# Swapping residues in a minibinder against an SMI1/KNR4 family protein

The surface this binder covers on its target, an SMI1/KNR4 family protein from Burkholderiaceae, is a patchwork of loops, strands and helices, dotted with acidic and aromatic side chains. The 94-residue minibinder lies across it mainly through its first two helices.

Target sequence: MEYEQLRNELQTILTDHPDEGRSYGGRSERAIKAVETLLGLTLPSSYRKFVADFGAVDFYGFEVYGIPSEDPAQETSVPSCAWLTRSEREHGLPSGFLVIGSSGDGLTYVLSAIEPNAMYAYGGYEFEANPPKEIAGGFNDFLRSYIEQAKRFIDEDSM

Starting binder: MKISKHKLKKLANSAEKYKEVKAKAEENPDDKIIPSLLAKVIKMLVHGFVRIVAELSPEEFEEFLESELGRELAETVADAVEEAIRNGNGYLFR

The predicted pose of the binder on its target:
């Protein structure tokens, strides 16, 4: 319901502004389950729908990581959430989180697979000295913020 | 230009952040957190650059490198890769 509105708004942006955005294409249930197995967690509901619809996206410089191919175990770079999550776990990211974005200036954005599925940001890799901070109550709030910012860029570009 | 101006601006901001964090690391050699931040900023800069360049045709890449911004970004990325290797952080790129 709330996700469906965001999905439609994002699709409109991607359709209307192909020079500023792209989708990696929606992903099969098999690919999604492969990521859940690789990470040992269940994707939060709205993020699972996002991956099924888009795979991963970038638009107006905002990125949402996901599943960029039908073979997640072979993914070795951005924007693979599976690869990035495993990479971050090698450096202390707790189980139960998955990496779905970054700020570009050193912050990593993670989504908790544990209810209520809040999102957090952290810098560097030293969690005790630099603990994650909540940045959104869930994936829908995070995606909405990116869409609203993209709409402002769309307006600015039209001036 | 075929490259998103918003992607380029984000990449340029990442390059400036790299320079800032590298300078802070040099000024604060005993700080235990800055090297970790530097490593992550390097990773983000290098991956951001590669993703932009990988979308370019050979002709577009030549035009990018002939521009002042493109040359400065490429030089900054090369410096960041050298910094990661010097610090034993080559794993950031795998």
């Amino acid at each position: 319901m709330e996700y469906e509105q965001l999905r439609n708004e994002l699709q409109t942006i991607l359709t209307d502004h192909p020079d500023e955005g792209r989708s990696y294409g929606g992903r099969s249930e098999r690919a999604i389950k492969a990521v859940e197995t690789l990470l040992g967690l269940t994707l939060p509901s709205s993020y699972r729908k996002f991956v099924a619809d888009f795979g991963a996206v970038d638009f107006y410089g905002f990125e949402v990581y996901g599943i960029p191919s039908e073979d997640p175990a072979q993914e070795t770079s951005v924007p693979s959430c599976a690869w990035l999550t495993r990479s971050e776990r090698e450096h202390g990211l707790p189980s139960g989180f998955l990496v779905i974005g970054s700020s570009g200036d050193g912050l990593t954005y993670v989504l908790s697979a544990i209810e209520p599925n809040a999102m957090y940001a952290y810098g560097g890799y030293e969690f005790e000295a630099n603990p994650p901070k909540e940045i959104a109550g869930g994936f829908n709030d995070f995606l909405r913020s990116y869409i609203e910012q993209a709409k402002r860029f769309i307006d600015e570009d039209s001036m | 230009m075929k490259i998103s101006k918003h992607k380029l601006k984000k990449l340029a901001n990442s390059a400036e952040k790299y320079k800032e964090v590298k300078a802070k690391a040099e000024e604060n050699p005993d700080d235990k957190i800055i090297p970790s931040l530097l490593a992550k900023v390097i990773k983000m800069l290098v991956h951001g650059f590669v993703r932009i360049v990988a979308e370019l045709s050979p002709e577009e890449f030549e035009e990018f490198l002939e521009s002042e911004l493109g040359r400065e970004l490429a030089e900054t990325v090369a410096d960041a890769v050298e910094e990661a290797i010097r610090n034993g952080n080559g794993y950031l790129f795998r």

The structures here are models, so read every binding effect as a prediction rather than a measurement. Each candidate is built on and compared with the baseline, the best design so far.

## Arginine in place of His6

Here's the deal with arginine in place of His6: it is predicted to bind worse. In binder helix 1, histidine rests against the target's Glu20, Tyr60 and Phe153 and hydrogen-bonds to Asp157. Arginine forms salt bridges with target Glu156 and Asp157 but leaves Glu20, and contacts shift elsewhere. Pairing more charges need not improve an interface, perhaps because exposed charges are already well served by water. His6 stays.

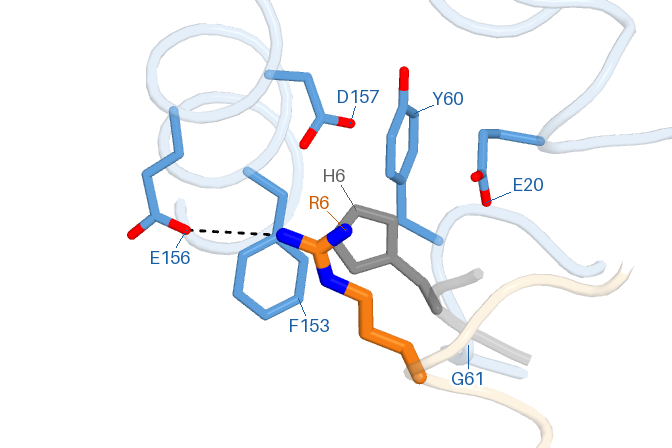
Arginine (orange) in place of His6 (gray), with target residues in blue, including Glu20, Tyr60, Phe153, Glu156 and Asp157. The close-ups each come from a single predicted structure, whose polar contacts are dashed; some don't hold up in repeat predictions, and the text doesn't count them.

## Asparagine in place of Lys17

As for asparagine in place of Lys17, modelled binding is much like the baseline's. Both side chains reach from helix 1 to target Asp105, and asparagine adds a hydrogen bond to its backbone. Binder Glu55 gains a salt bridge to target Arg22, while binder Met44 loses touch with target Ser102 and Gly106. Gains and losses may cancel, and Lys17 remains.

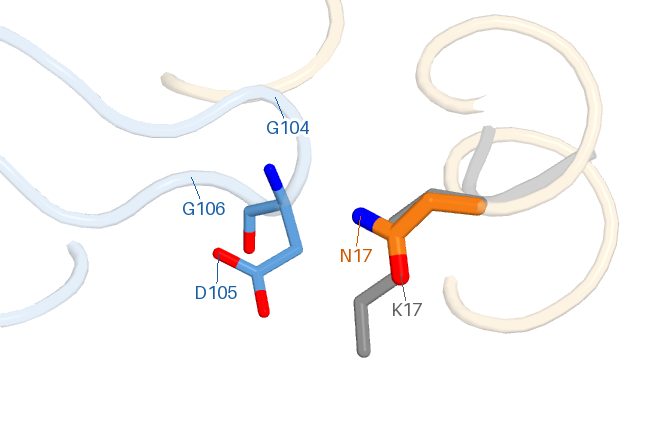
Asparagine in place of Lys17, beside target Gly104, Asp105 and Gly106.

## Valine in place of Ile3

With valine in place of Ile3, predicted affinity stays level. Neither side chain at this loop position keeps a contact with the target, so trimming a carbon has little to affect. The swap is dropped.

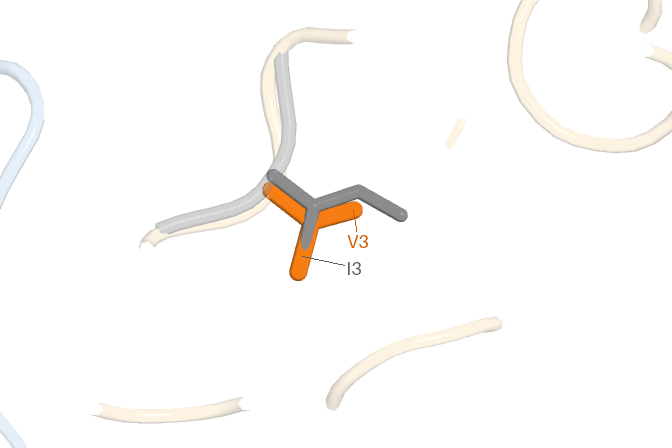
Valine in place of Ile3, with no target residue near enough to show.

## Leucines in place of Lys5 and His6

The story with leucines in place of Lys5 and His6 is far worse predicted binding. The original helix 1 residues both engage target Asp157, lysine by a salt bridge and histidine by a hydrogen bond. Leucine can offer neither, a plausible cause. However, this candidate cannot be placed reliably on the target, so its contacts are unknown and neither swap can be singled out. Both are discarded.

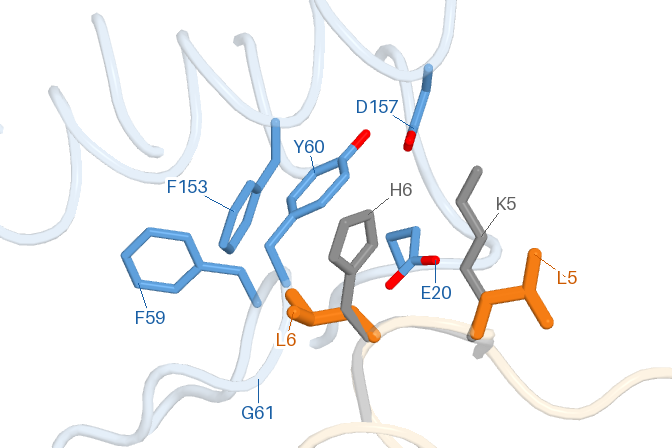
Leucines in place of Lys5 and His6, overlaid on the baseline's pose near target Glu20, Tyr60, Phe153 and Asp157.

## Tryptophan in place of Tyr91

Turning to tryptophan in place of Tyr91, the binder is expected to hold more tightly. Tyrosine, in helix 5, leans on the target's His91. Tryptophan keeps that contact and also reaches target Tyr125, suggesting that its broader ring system covers this aromatic patch better. Binder Glu55 also pairs with target Arg22, though binder Arg51 now sits near that like charge. This becomes the baseline.

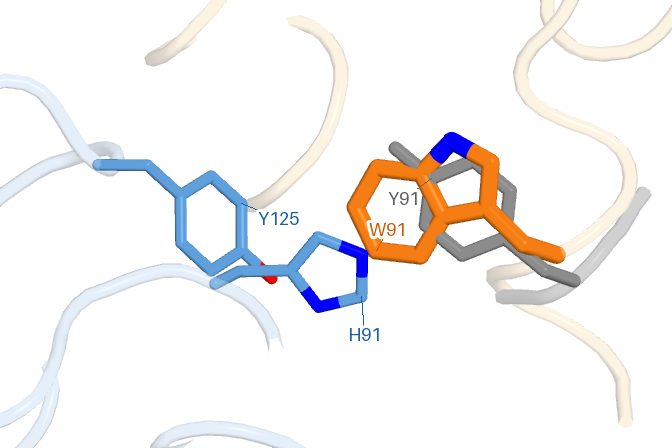
Tryptophan in place of binder Tyr91, with target His91 and Tyr125.

## Arginine in place of His6, alongside Trp91

For arginine in place of His6 on this new baseline, computed affinity falls. This time arginine retains target Glu20, Tyr60 and Phe153 while forming salt bridges to Glu156 and Asp157, so losing Glu20 cannot explain both results. Elsewhere, binder Lys43, Met44 and His47 lose contacts with target Glu88, Leu107 and Trp83, respectively. The local contacts do not explain the drop, and histidine is kept.

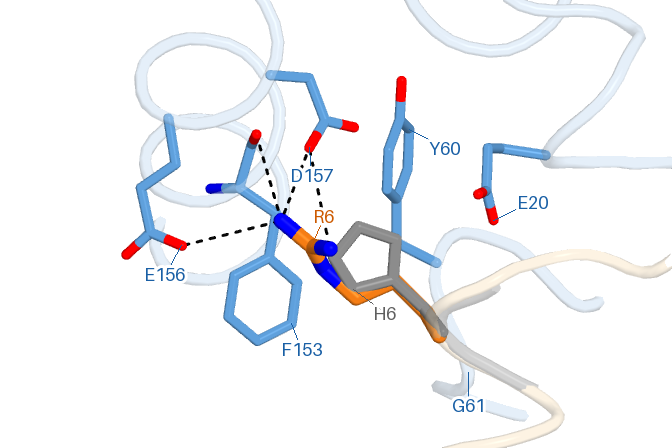
Arginine in place of His6 in the Trp91 binder, near target Glu20, Tyr60, Phe153, Glu156 and Asp157.

## Arginine in place of Lys10, glutamine in place of Lys43

Here's how arginine in place of Lys10 and glutamine in place of Lys43 fare: together they are predicted to bind better. In helix 1, Lys10 hydrogen-bonds to the backbone of target Gly61. Arginine, with its broad hydrogen-donating tip, keeps that bond, bonds to the backbone and side chain of target Ser102, and pairs with Glu63. In helix 2, position 43 trades a salt bridge with target Glu88 for a hydrogen bond to Tyr125. Either swap or both could be responsible, and both carry forward.

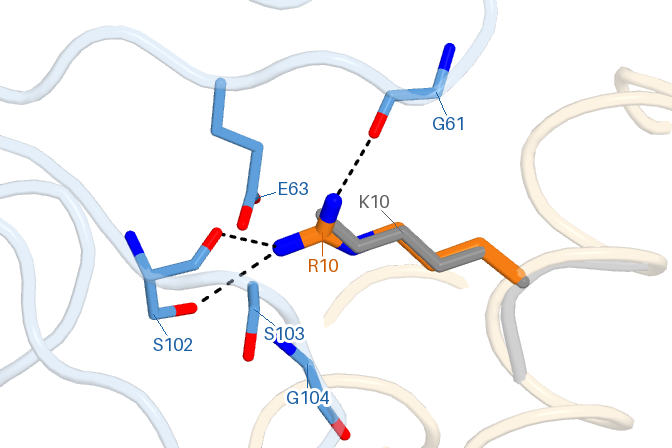
Arginine in place of Lys10, near target Gly61, Glu63 and Ser102.

## Phenylalanine in place of Val41

As for phenylalanine in place of Val41, the modelled grip loosens. Valine, in helix 2, only grazes target Asp105 and Gly106. Phenylalanine presses against them, while binder Arg10 loses its salt bridge to target Glu63. The ring may crowd this target loop more than it complements it. Val41 stays.

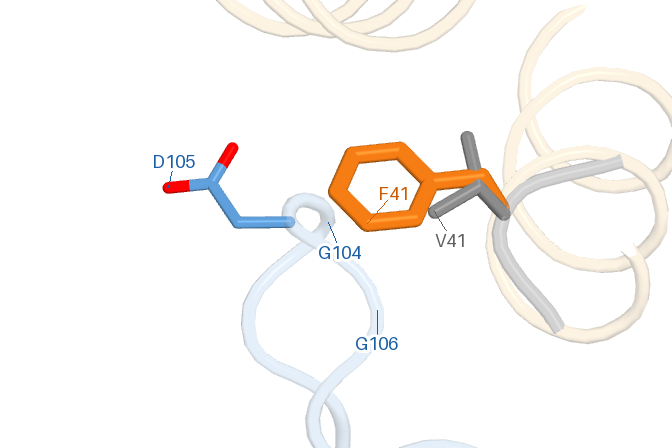
Phenylalanine in place of Val41, beside target Gly104, Asp105 and Gly106.

## Glutamine in place of Met44

With glutamine in place of Met44, predicted affinity rises. Methionine, in helix 2, nestles against target Ser102, Gly104, Gly106 and Leu107. Glutamine keeps most of that packing and hydrogen-bonds to the target backbone at Gly104, Asp105, Gly106 and Leu107. Glycine-rich loops leave their backbone accessible, which probably favors an amide over a similarly sized nonpolar chain. Gln44 joins the baseline.

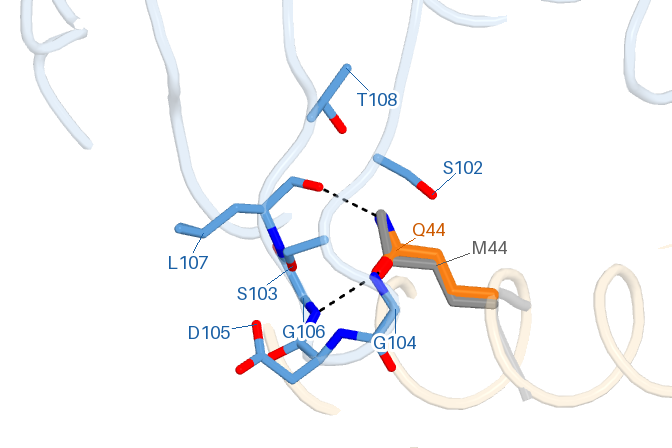
Glutamine in place of Met44, along the target stretch from Ser102 to Thr108.

## Tyrosine in place of Gln44

The verdict on tyrosine in place of Gln44 is far worse computed binding. Tyrosine touches target Ser102 and hydrogen-bonds to Thr108, but all of glutamine's backbone bonds vanish, and binder Lys40 loses its own bond to that threonine. A rigid ring tipped with a hydroxyl appears unable to stand in for the slim amide. Gln44 is retained.

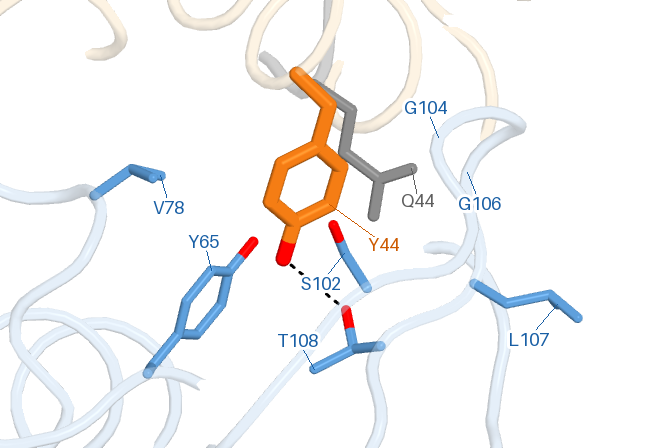
Tyrosine in place of Gln44, near target Ser102, Gly104, Gly106, Leu107 and Thr108.

## Proline in place of Lys32

Regarding proline in place of Lys32, expected binding is close to the baseline's. Neither residue in this binder loop engages the target steadily, and any stiffening from proline brings no evident benefit. The baseline stands.

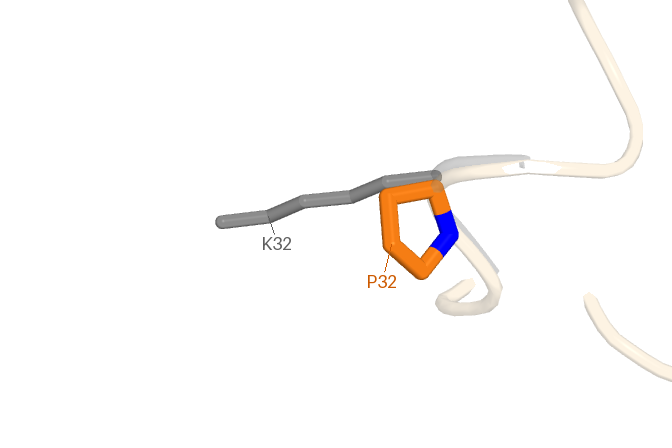
Proline in place of Lys32, with no target residue within drawing range.

## Glutamate in place of Lys24

For glutamate in place of Lys24, modelled affinity holds level. This helix 1 position has no lasting target contact before or after, which probably explains why reversing its charge is tolerated against an acidic target. Lys24 remains.

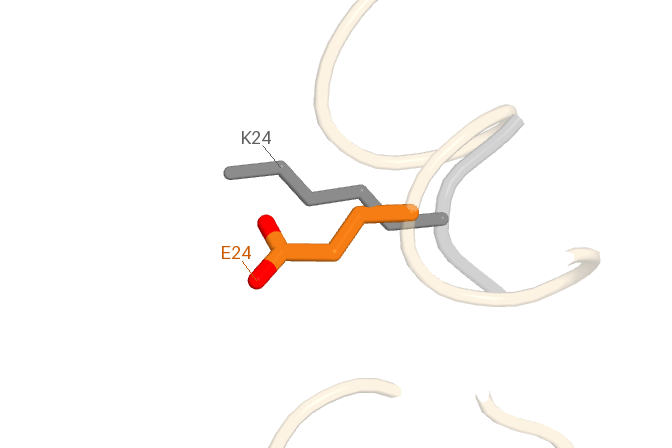
Glutamate in place of Lys24, with no target residue close enough to appear.

## Lysine in place of Leu37

Here's the deal with lysine in place of Leu37: predicted binding is about the same. Leucine, in helix 2, sits against target Gly106, whereas lysine merely brushes Gly124. The leucine contact therefore seems to contribute little. The swap is not adopted.

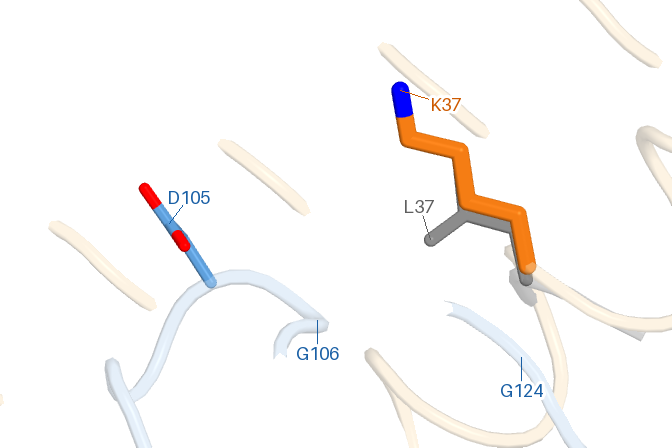
Lysine in place of Leu37, near target Asp105, Gly106 and Gly124.

## Methionine in place of Arg94

As for methionine in place of Arg94, computed binding resembles the baseline's. The arginine at the chain's end only skims target Thr76 and Trp83, and methionine makes no steady contact, so there is apparently little to lose. Arg94 stays.

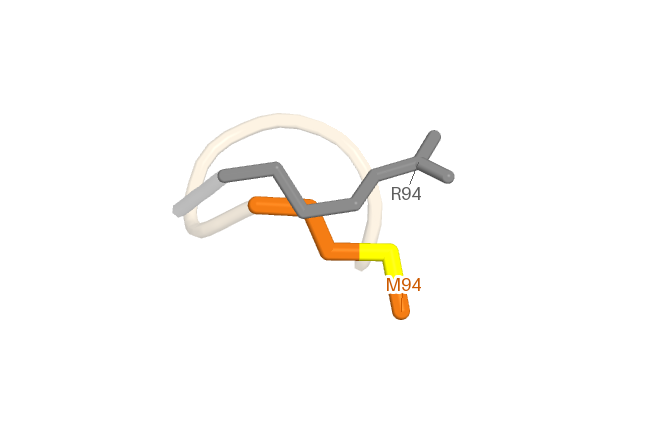
Methionine in place of Arg94, with no target residue near enough to draw.

## Asparagine in place of Ser4, valine in place of Ala39

With asparagine in place of Ser4 and valine in place of Ala39, predicted affinity falls. Loop position 4 still hydrogen-bonds to target Glu20, and position 39 in helix 2 still meets target Tyr125. However, binder Lys5 and His6 lose their contacts with Glu20, and binder Arg51 leaves target Pro79. Added bulk may nudge the binder, though the two swaps' effects cannot be separated. Neither is kept.

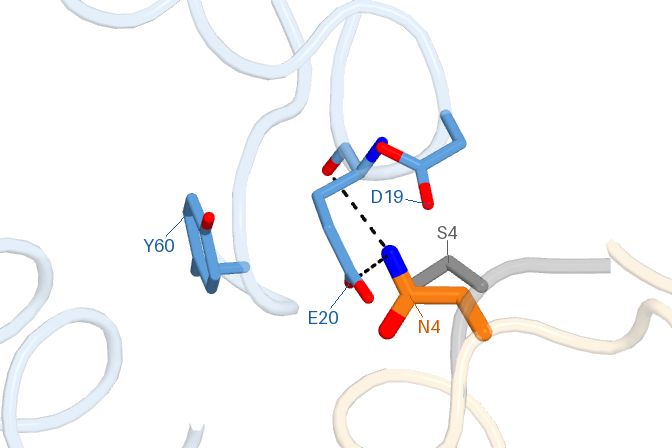
Asparagine in place of Ser4, beside target Asp19, Glu20 and Tyr60.

## What this target wants from a binder

The best design overall carries Arg10, Gln43, Gln44 and Trp91, and is predicted to bind far better than the start, with a confidently modelled interface.

Final binder: MKISKHKLKRLANSAEKYKEVKAKAEENPDDKIIPSLLAKVIQQLVHGFVRIVAELSPEEFEEFLESELGRELAETVADAVEEAIRNGNGWLFR

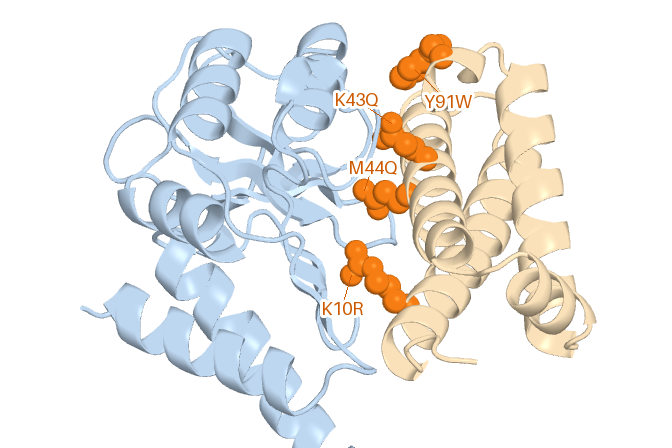
The final complex, with the target pale blue, the binder pale orange and the swapped side chains as orange spheres.

The predictions favor hydrogen bonds to the target's backbone from Ser102 to Leu107, most clearly from glutamine at binder position 44. They also favor a broad aromatic at binder position 91, spanning target His91 and Tyr125, and arginine at 10 with glutamine at 43, supported only as a pair. Around these, binder Lys5, Lys7, Lys40 and Arg51 supply positive charge to target Asp157, Asp58, Glu88 and Glu63, though none is tested alone, and binder His6 combines ring packing with a hydrogen bond.

The predictions disfavor aromatic bulk at binder positions 41 and 44, arginine at 6, leucines at 5 and 6 together, and asparagine at 4 combined with valine at 39. Swaps away from the interface leave predicted binding about where it is.